Student: Which surface of the target does this binder cover?

Tutor: The target is an LRAT domain-containing protein from Euteleosteomorpha. The binder, a helical miniprotein of 82 residues, lies across a patch of helices, loops and short stretches of strand, where aromatic and aliphatic side chains mix with polar ones. Every structure and binding outcome we discuss is computed, and none comes from a laboratory measurement.

Student: Here is the target sequence: LGLTNLSHPKPFPGDILEFPLNKYFSHFGIYYGERDGVPYVAHLTCRDSETKLLLFGRALKSEVKLDPVELVGRKYKVRNLLDEVHPPRDFYSLVKPAIDDMIGRDVTFDILFHNSEHQATLFRYGLKKSTQICCHWLQIEKVYAQILPTWKKPFEKKKL

And here is the starting binder: MSRAERRRRARRRLRELVEEFIREYEERGDEENAEYAREIRELIDEYELSAKEYEAIEFIVSFYISEGALSQAVEVLKELLN

Backbone model:
């Protein structure tokens, strides 16, 4: 990092942040703004130690948390991909109150149908969408068919 | 490339991925998830699978890790591997 080569555009509250955690999948959240100079993100995350887990990851205990951006990941990018086709909700009048209302409440998590990306798009747009699941749908379907030949009921087939 | 060589490469890739996550969790002080990742490593080491099966597990583990649900990846793998 050189001082003359700034890397990130500054996010605005309500922006969707993508944290590319591995080569296949990212974690997502909503940029919340700063508290005492520290940038925060609101994101759906699982409770590890207190959650009784359902088999095959259908429904987990999770919550929306407000964490420092740097705690969630080393790198991020702004990914407001649906802006071109759907207007975002106003952060201060709609998104922030929704985030604030959900903090500390249990949320049912589903890795395929209500993950961190779904929650972020629900906040920003009022729509539950996951571009990463859509982009990977055929591979997800193949993987589950290979490993779980009798476990196809939670999947919906979609062409990509 | 032979079937055995493809299997060894796929196994190595999966193991390297899991080792990297163990290191990251330890670095962050997340001992609970580090232990889950070590358990996945033990499950991988206990069985000999096909290359396609190693690749599928790599995909599943990556998905659950990205969502902070590694404990559930352990349970899925236990169910699959018996």
């Amino acid at each position: 990092l050189g001082l003359t080569n700034l890397s990130h555009p500054k996010p605005f509250p309500g922006d969707i942040l993508e944290f590319p955690l591995n080569k296949y999948f990212s974690h997502f959240g909503i940029y919340y703004g700063e508290r005492d100079g520290v940038p925060y993100v609101a994101h759906l995350t699982c409770r590890d130690s207190e959650t009784k887990l359902l088999l095959f990851g259908r429904a987990l205990k999770s919550e929306v948390k407000l964490d420092p951006v740097e705690l969630v990941g080393r790198k991020y990018k702004v990914r407001n991909l649906l802006d071109e086709v759907h207007p975002p909700r106003d952060f201060y009048s709609l998104v922030k109150p929704a985030i604030d209302d959900m903090i500390g409440r249990d949320v049912t998590f589903d890795i395929l149908f209500h993950n961190s990306e779904h929650q972020a798009t629900l906040f920003r747009y009022g729509l539950k969408k996951s571009t990463q699941i859509c982009c990977h749908w055929l591979q997800i379907e193949k993987v589950y068919a290979q490993i779980l030949p009798t476990w196809k009921k939670p999947f919906e087939k979609k062409k990509l | 490339m032979s079937r055995a060589e493809r299997r060894r490469r796929a196994r190595r890739r999966l193991r390297e991925l899991v080792e990297e996550f163990i290191r990251e969790y330890e670095e962050r002080g997340d001992e609970e998830n580090a232990e889950y990742a070590r358990e996945i490593r033990e499950l991988i080491d206990e069985y000999e699978l096909s290359a396609k099966e190693y690749e599928a597990i790599e995909f599943i583990v990556s998905f659950y890790i990205s969502e902070g649900a590694l404990s559930q990846a352990v349970e899925v793998l236990k169910e699959l591997l018996n």

Each round mutates the best design so far. What happens with E58R, in the binder's third helix?

Tutor: Predicted affinity decreases. Binder E58 forms a salt bridge with target K23 and rests against target Y24, whereas the arginine variant cannot be placed reliably on the target. A likely reason is that attraction to the lysine turns into repulsion. We keep the starting design.

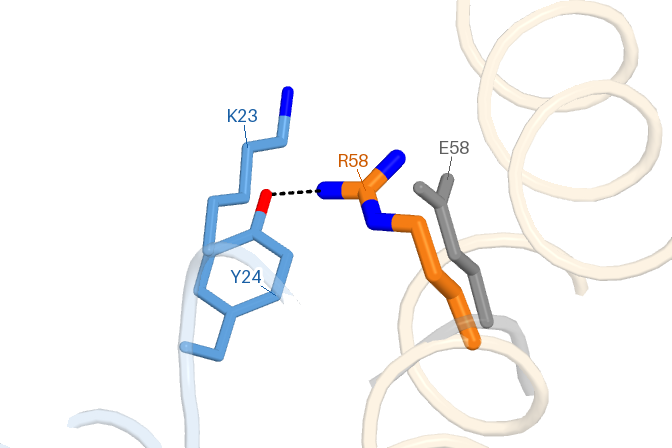
E58R is shown with the old side chain in gray, the new one in orange, and target K23 and Y24 in blue. The close-ups each come from a single predicted structure, whose polar contacts are dashed; the description keeps to bonds found in a majority of the models.

Student: What about E67M, farther along that helix?

Tutor: It is predicted to bind more weakly, so E67 stays. The glutamate sits against target F109, I111, N115 and S116, and hydrogen bonds to both the side chain and backbone of S116. Methionine gives no dependable model of the complex. It could suit the hydrophobic neighbors, but probably cannot replace those hydrogen bonds.

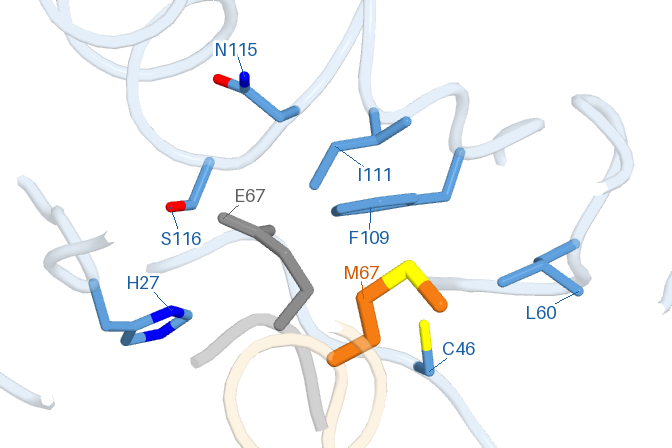
E67M is shown among target residues including F109, I111, N115 and S116.

Student: How does E39R, in the second helix, fare?

Tutor: Predicted affinity increases, and E39R is carried forward. Neither side chain makes a lasting contact with the target, so there is no direct explanation. Elsewhere, binder E46 and E48 gain backbone-to-backbone hydrogen bonds with target L160 and K158, respectively, and binder Y47 settles against target K159. Binder A56 loses its contact with target I147. The mutation may act indirectly, helping the binder engage the target's C-terminal tail.

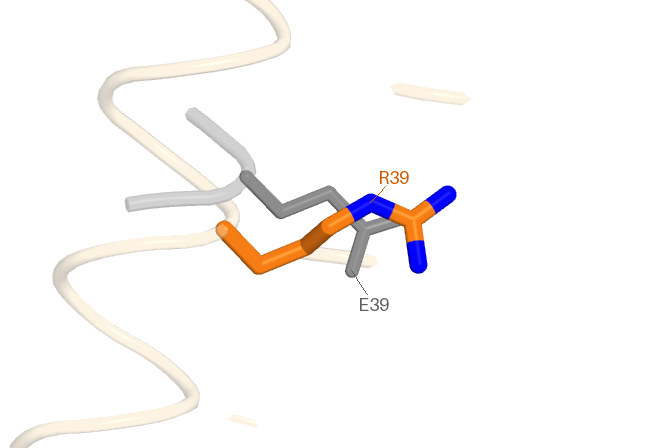
E39R is shown with no target residue close enough to be drawn.

Student: And S71D, in the fourth helix?

Tutor: That brings a large predicted loss and is dropped. In the best design so far, binder S71 hydrogen bonds to target D48. With aspartate, the binding arrangement becomes uncertain. Serine can donate a hydrogen bond to a carboxylate, while a second carboxylate would presumably repel it.

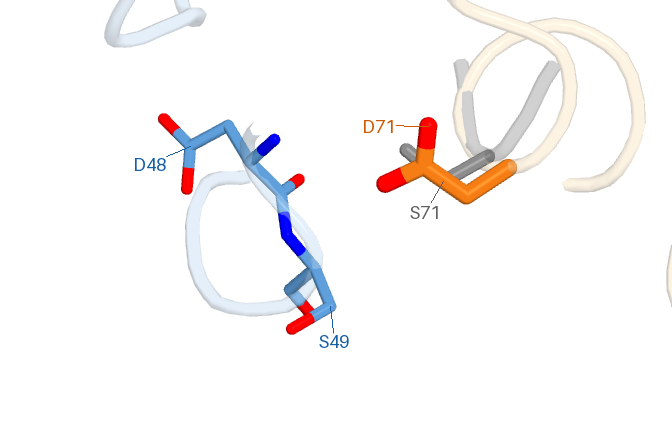
S71D appears beside target D48 and S49.

Student: Back in the third helix, what does E58N do?

Tutor: It is expected to make a much weaker binder, so we retain E58. In this background the glutamate lies against target Y24, although the K23 salt bridge is not among its steady contacts. Asparagine yields no trustworthy placement. Since a neutral replacement also fares poorly, repulsion cannot be the whole story at this position. Glutamate's reach and negative charge may both matter.

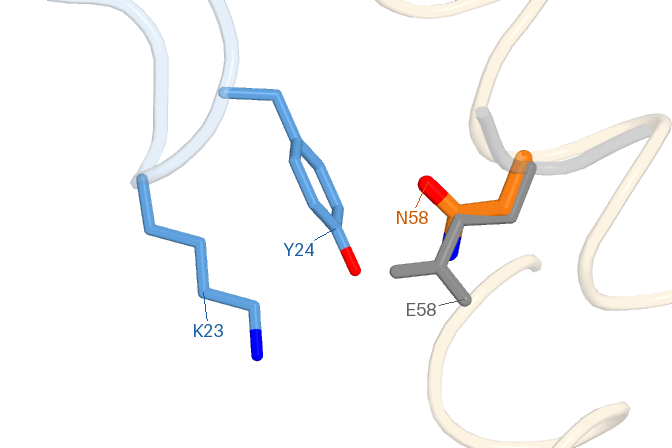
E58N is drawn with target K23 and Y24.

Student: What comes of R11V, in the first helix?

Tutor: It is predicted to impair binding and is set aside. Binder R11 only grazes target L160, and valine has no persistent partner, while binder E75 picks up a contact with target L53. These contacts explain little. One possibility is that valine, which branches close to the backbone, supports the helix less well than arginine.

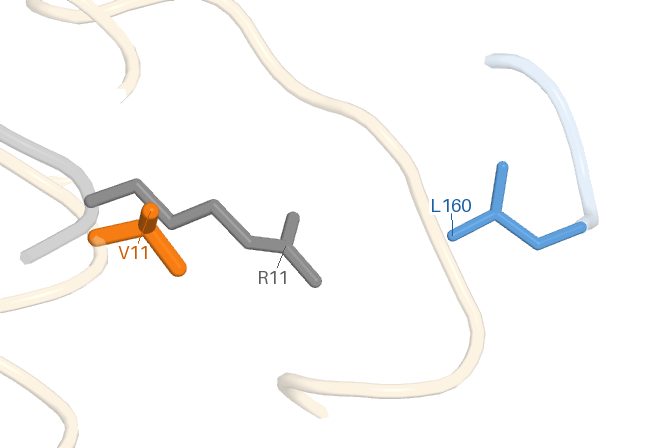
R11V is shown near target L160.

Student: How about S62Y, in the third helix?

Tutor: Predicted affinity decreases sharply, and S62 stays. This serine nestles against target Y24 and makes a hydrogen bond involving the backbone with target N22. The tyrosine variant has no well-defined position on the target. I would infer that the helix runs too close to this loop to admit an aromatic ring.

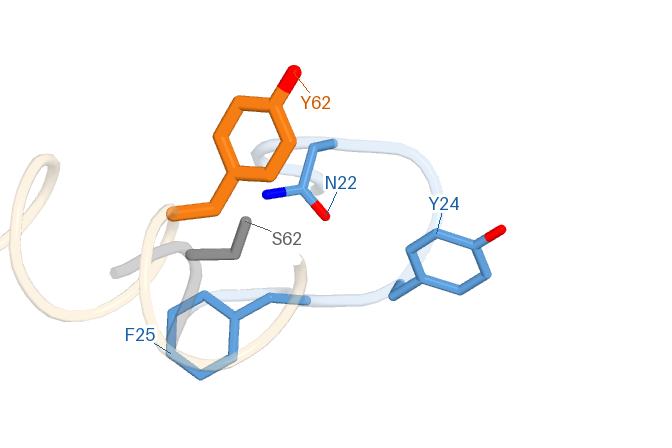
S62Y appears with target N22, Y24 and F25.

Student: What is the outcome for E46I, in the second helix?

Tutor: It gives a predicted loss, so it is not kept. Binder E46 has a salt bridge with target K159 and a backbone-to-backbone hydrogen bond with target L160. Isoleucine preserves the backbone bond but gives up the charge pair, which probably accounts for the result. A new contact between binder F63 and target F56 apparently does not compensate.

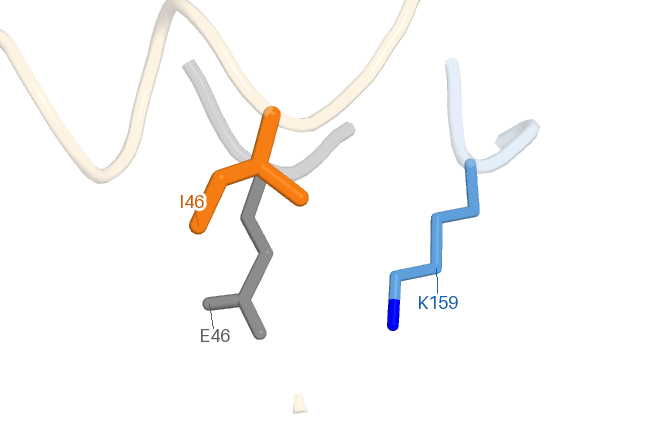
E46I is shown next to target K159.

Student: And L49Y, in the loop after that helix?

Tutor: That variant is predicted to bind far more weakly, and we keep L49. The leucine leans on target K157, whose long side chain offers a hydrocarbon surface despite its charged tip. With tyrosine, the complex cannot be modelled with confidence. The larger, more rigid ring may fit poorly beside the target's tail.

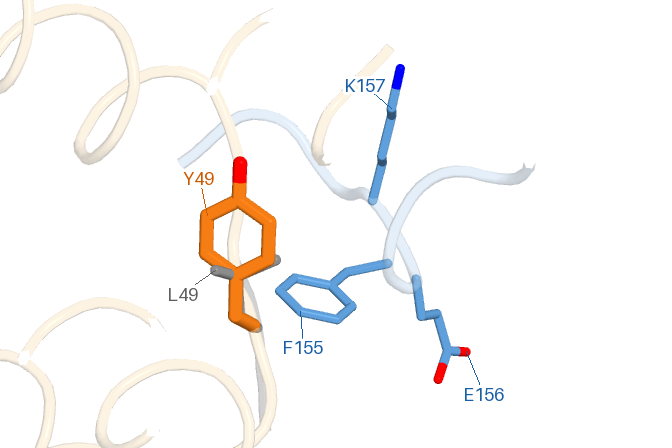
L49Y is drawn alongside target F155, E156 and K157.

Student: What does S66F do in the third helix?

Tutor: It is predicted to impair binding severely and is discarded. Binder S66 lies against target F25 and has a hydrogen bond involving the backbone with target H27. No reliable bound structure emerges for phenylalanine. As at position 62, crowding is a plausible cause: a hydrophobic neighbor does not guarantee room for a large hydrophobic side chain.

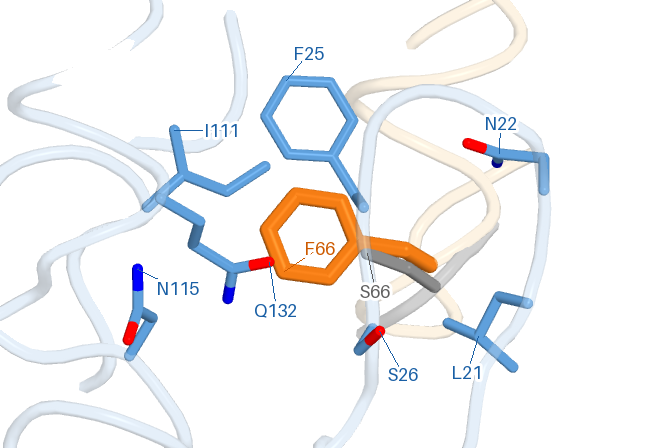
S66F is shown among target residues including L21, F25, S26, I111 and N115.

Student: How does Q72A, in the fourth helix, turn out?

Tutor: It brings a large predicted gain and joins E39R in the best design so far. Glutamine touches target L60, whereas alanine touches target F56. Binder E75 now also lies against F56 and hydrogen bonds to its backbone, and binder F63 reaches target I140, although binder A69 loses target C46. The smaller side chain seems to let the loop carrying F56 settle against the fourth helix.

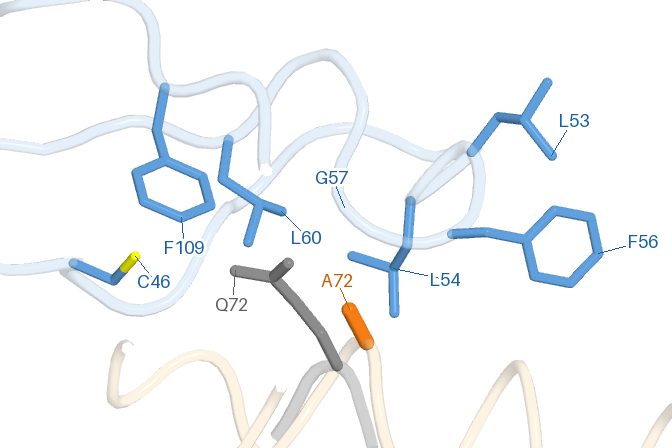
Q72A appears with target residues including C46, L53, F56 and L60.

Student: What happens with F63V, in the third helix?

Tutor: The result is expected to be a far weaker binder, so F63 remains. Its ring sits in a hydrophobic cluster of target F25, I111, I133 and I140. The valine variant has no convincing placement. Valine is also hydrophobic, but it is probably too short to span those residues.

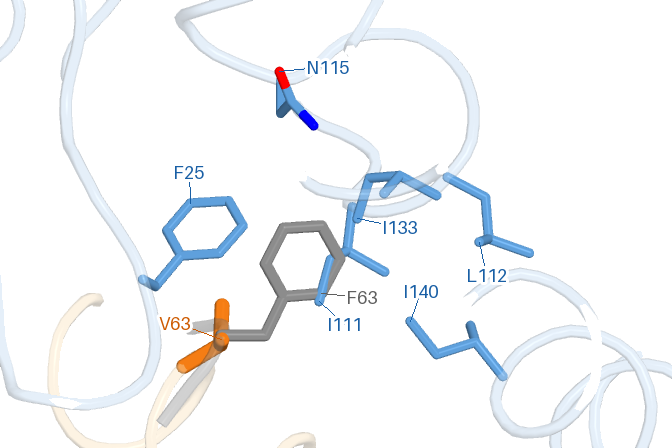
F63V is shown with target F25, I111, L112, N115, I133 and I140.

Student: And L80N, in the fourth helix?

Tutor: Predicted affinity falls steeply, and the leucine is retained. Binder L80 rests on target Q146 and F155, while asparagine only brushes target W151, K153, P154 and F155. Binder Y64 also loses its hydrogen bond to the backbone of target F56, and binder E67 and E32 lose contact with target I111 and D48, respectively. New contacts from binder A69 to target C46 and from binder V76 to target L53 appear insufficient. A polar amide likely makes a poor substitute for leucine's hydrophobic packing.

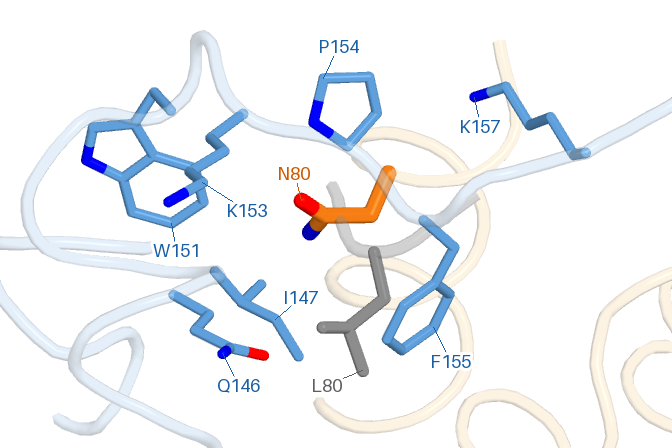
L80N is drawn with target residues including Q146, I147, W151 and F155.

Student: What about S62T, in the third helix?

Tutor: This round gives a large predicted loss, and serine again stays. S62 has its hydrogen bond with target N22 and its contact with target Y24, but threonine leaves the binding mode unresolved. Threonine keeps the hydroxyl and adds only a methyl group. Together with S62Y, this suggests a site with very little spare room.

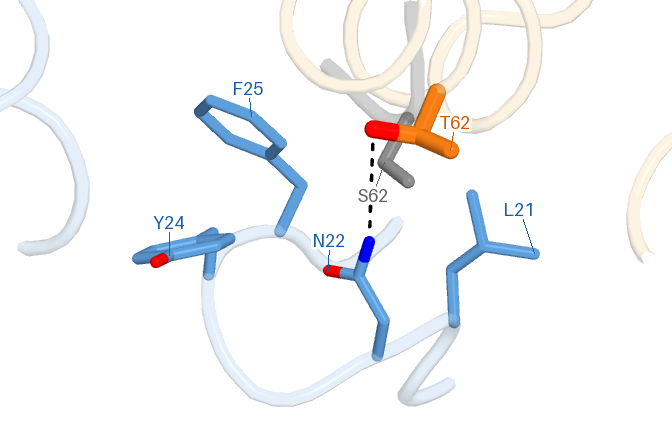
S62T appears beside target L21, N22, Y24 and F25.

Student: How does E32D, in the second helix, fare?

Tutor: It is predicted to bind more tightly and is carried forward. Binder E32 touches target D48, putting two negative charges close together. Aspartate is one methylene shorter and makes no sustained target contact, so it plausibly eases the repulsion. Binder S62 also gains packing against target N22.

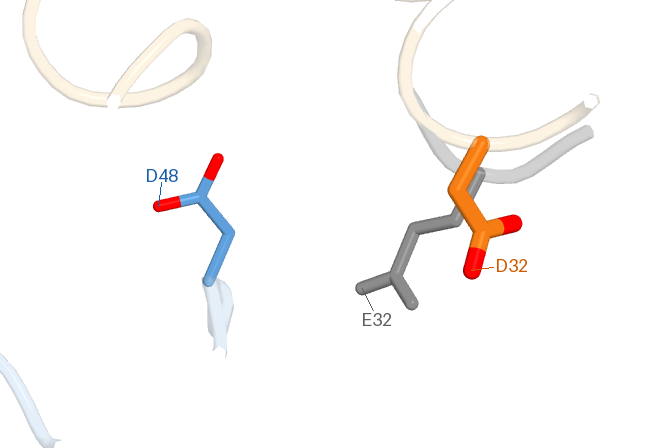
E32D is shown with target D48.

Student: Which design is best overall?

Tutor: E32D+E39R+Q72A, which is predicted to bind much more tightly than the start and has a confidently modelled interface. Its sequence is: MSRAERRRRARRRLRELVEEFIREYEERGDEDNAEYARRIRELIDEYELSAKEYEAIEFIVSFYISEGALSAAVEVLKELLN

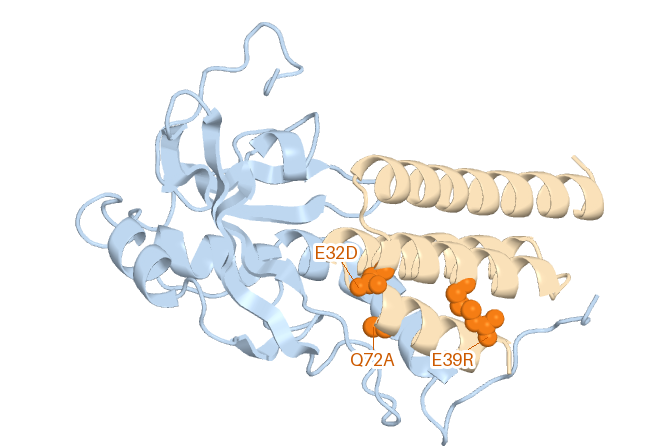
The whole final complex is shown with the target in pale blue, the binder in pale orange, and the side chains of E32D+E39R+Q72A as orange spheres.

Student: So what does this target want from a binder?

Tutor: The predictions favor an interface built around the binder's third helix. Aromatic F59 and F63 cover the hydrophobic surface around target F25 and I140, and serines at 62 and 66 fit close to target N22 through H27. Glutamate is preferred at 58, beside target K23 and Y24, and at 67, where it hydrogen bonds to target S116.

Around that core, they favor a small alanine at 72 against target F56, leucines at 49 and 80 against target K157 and F155, and glutamate at 46 near target K159. Aspartate is preferred to glutamate at 32, and arginine is favored at 11 and 39 for less clear reasons. They argue against adding bulk at 49, 62 or 66, shrinking F63, making L80 polar, removing the carboxylates at 46, 58 or 67, and bringing negative charge close to target D48.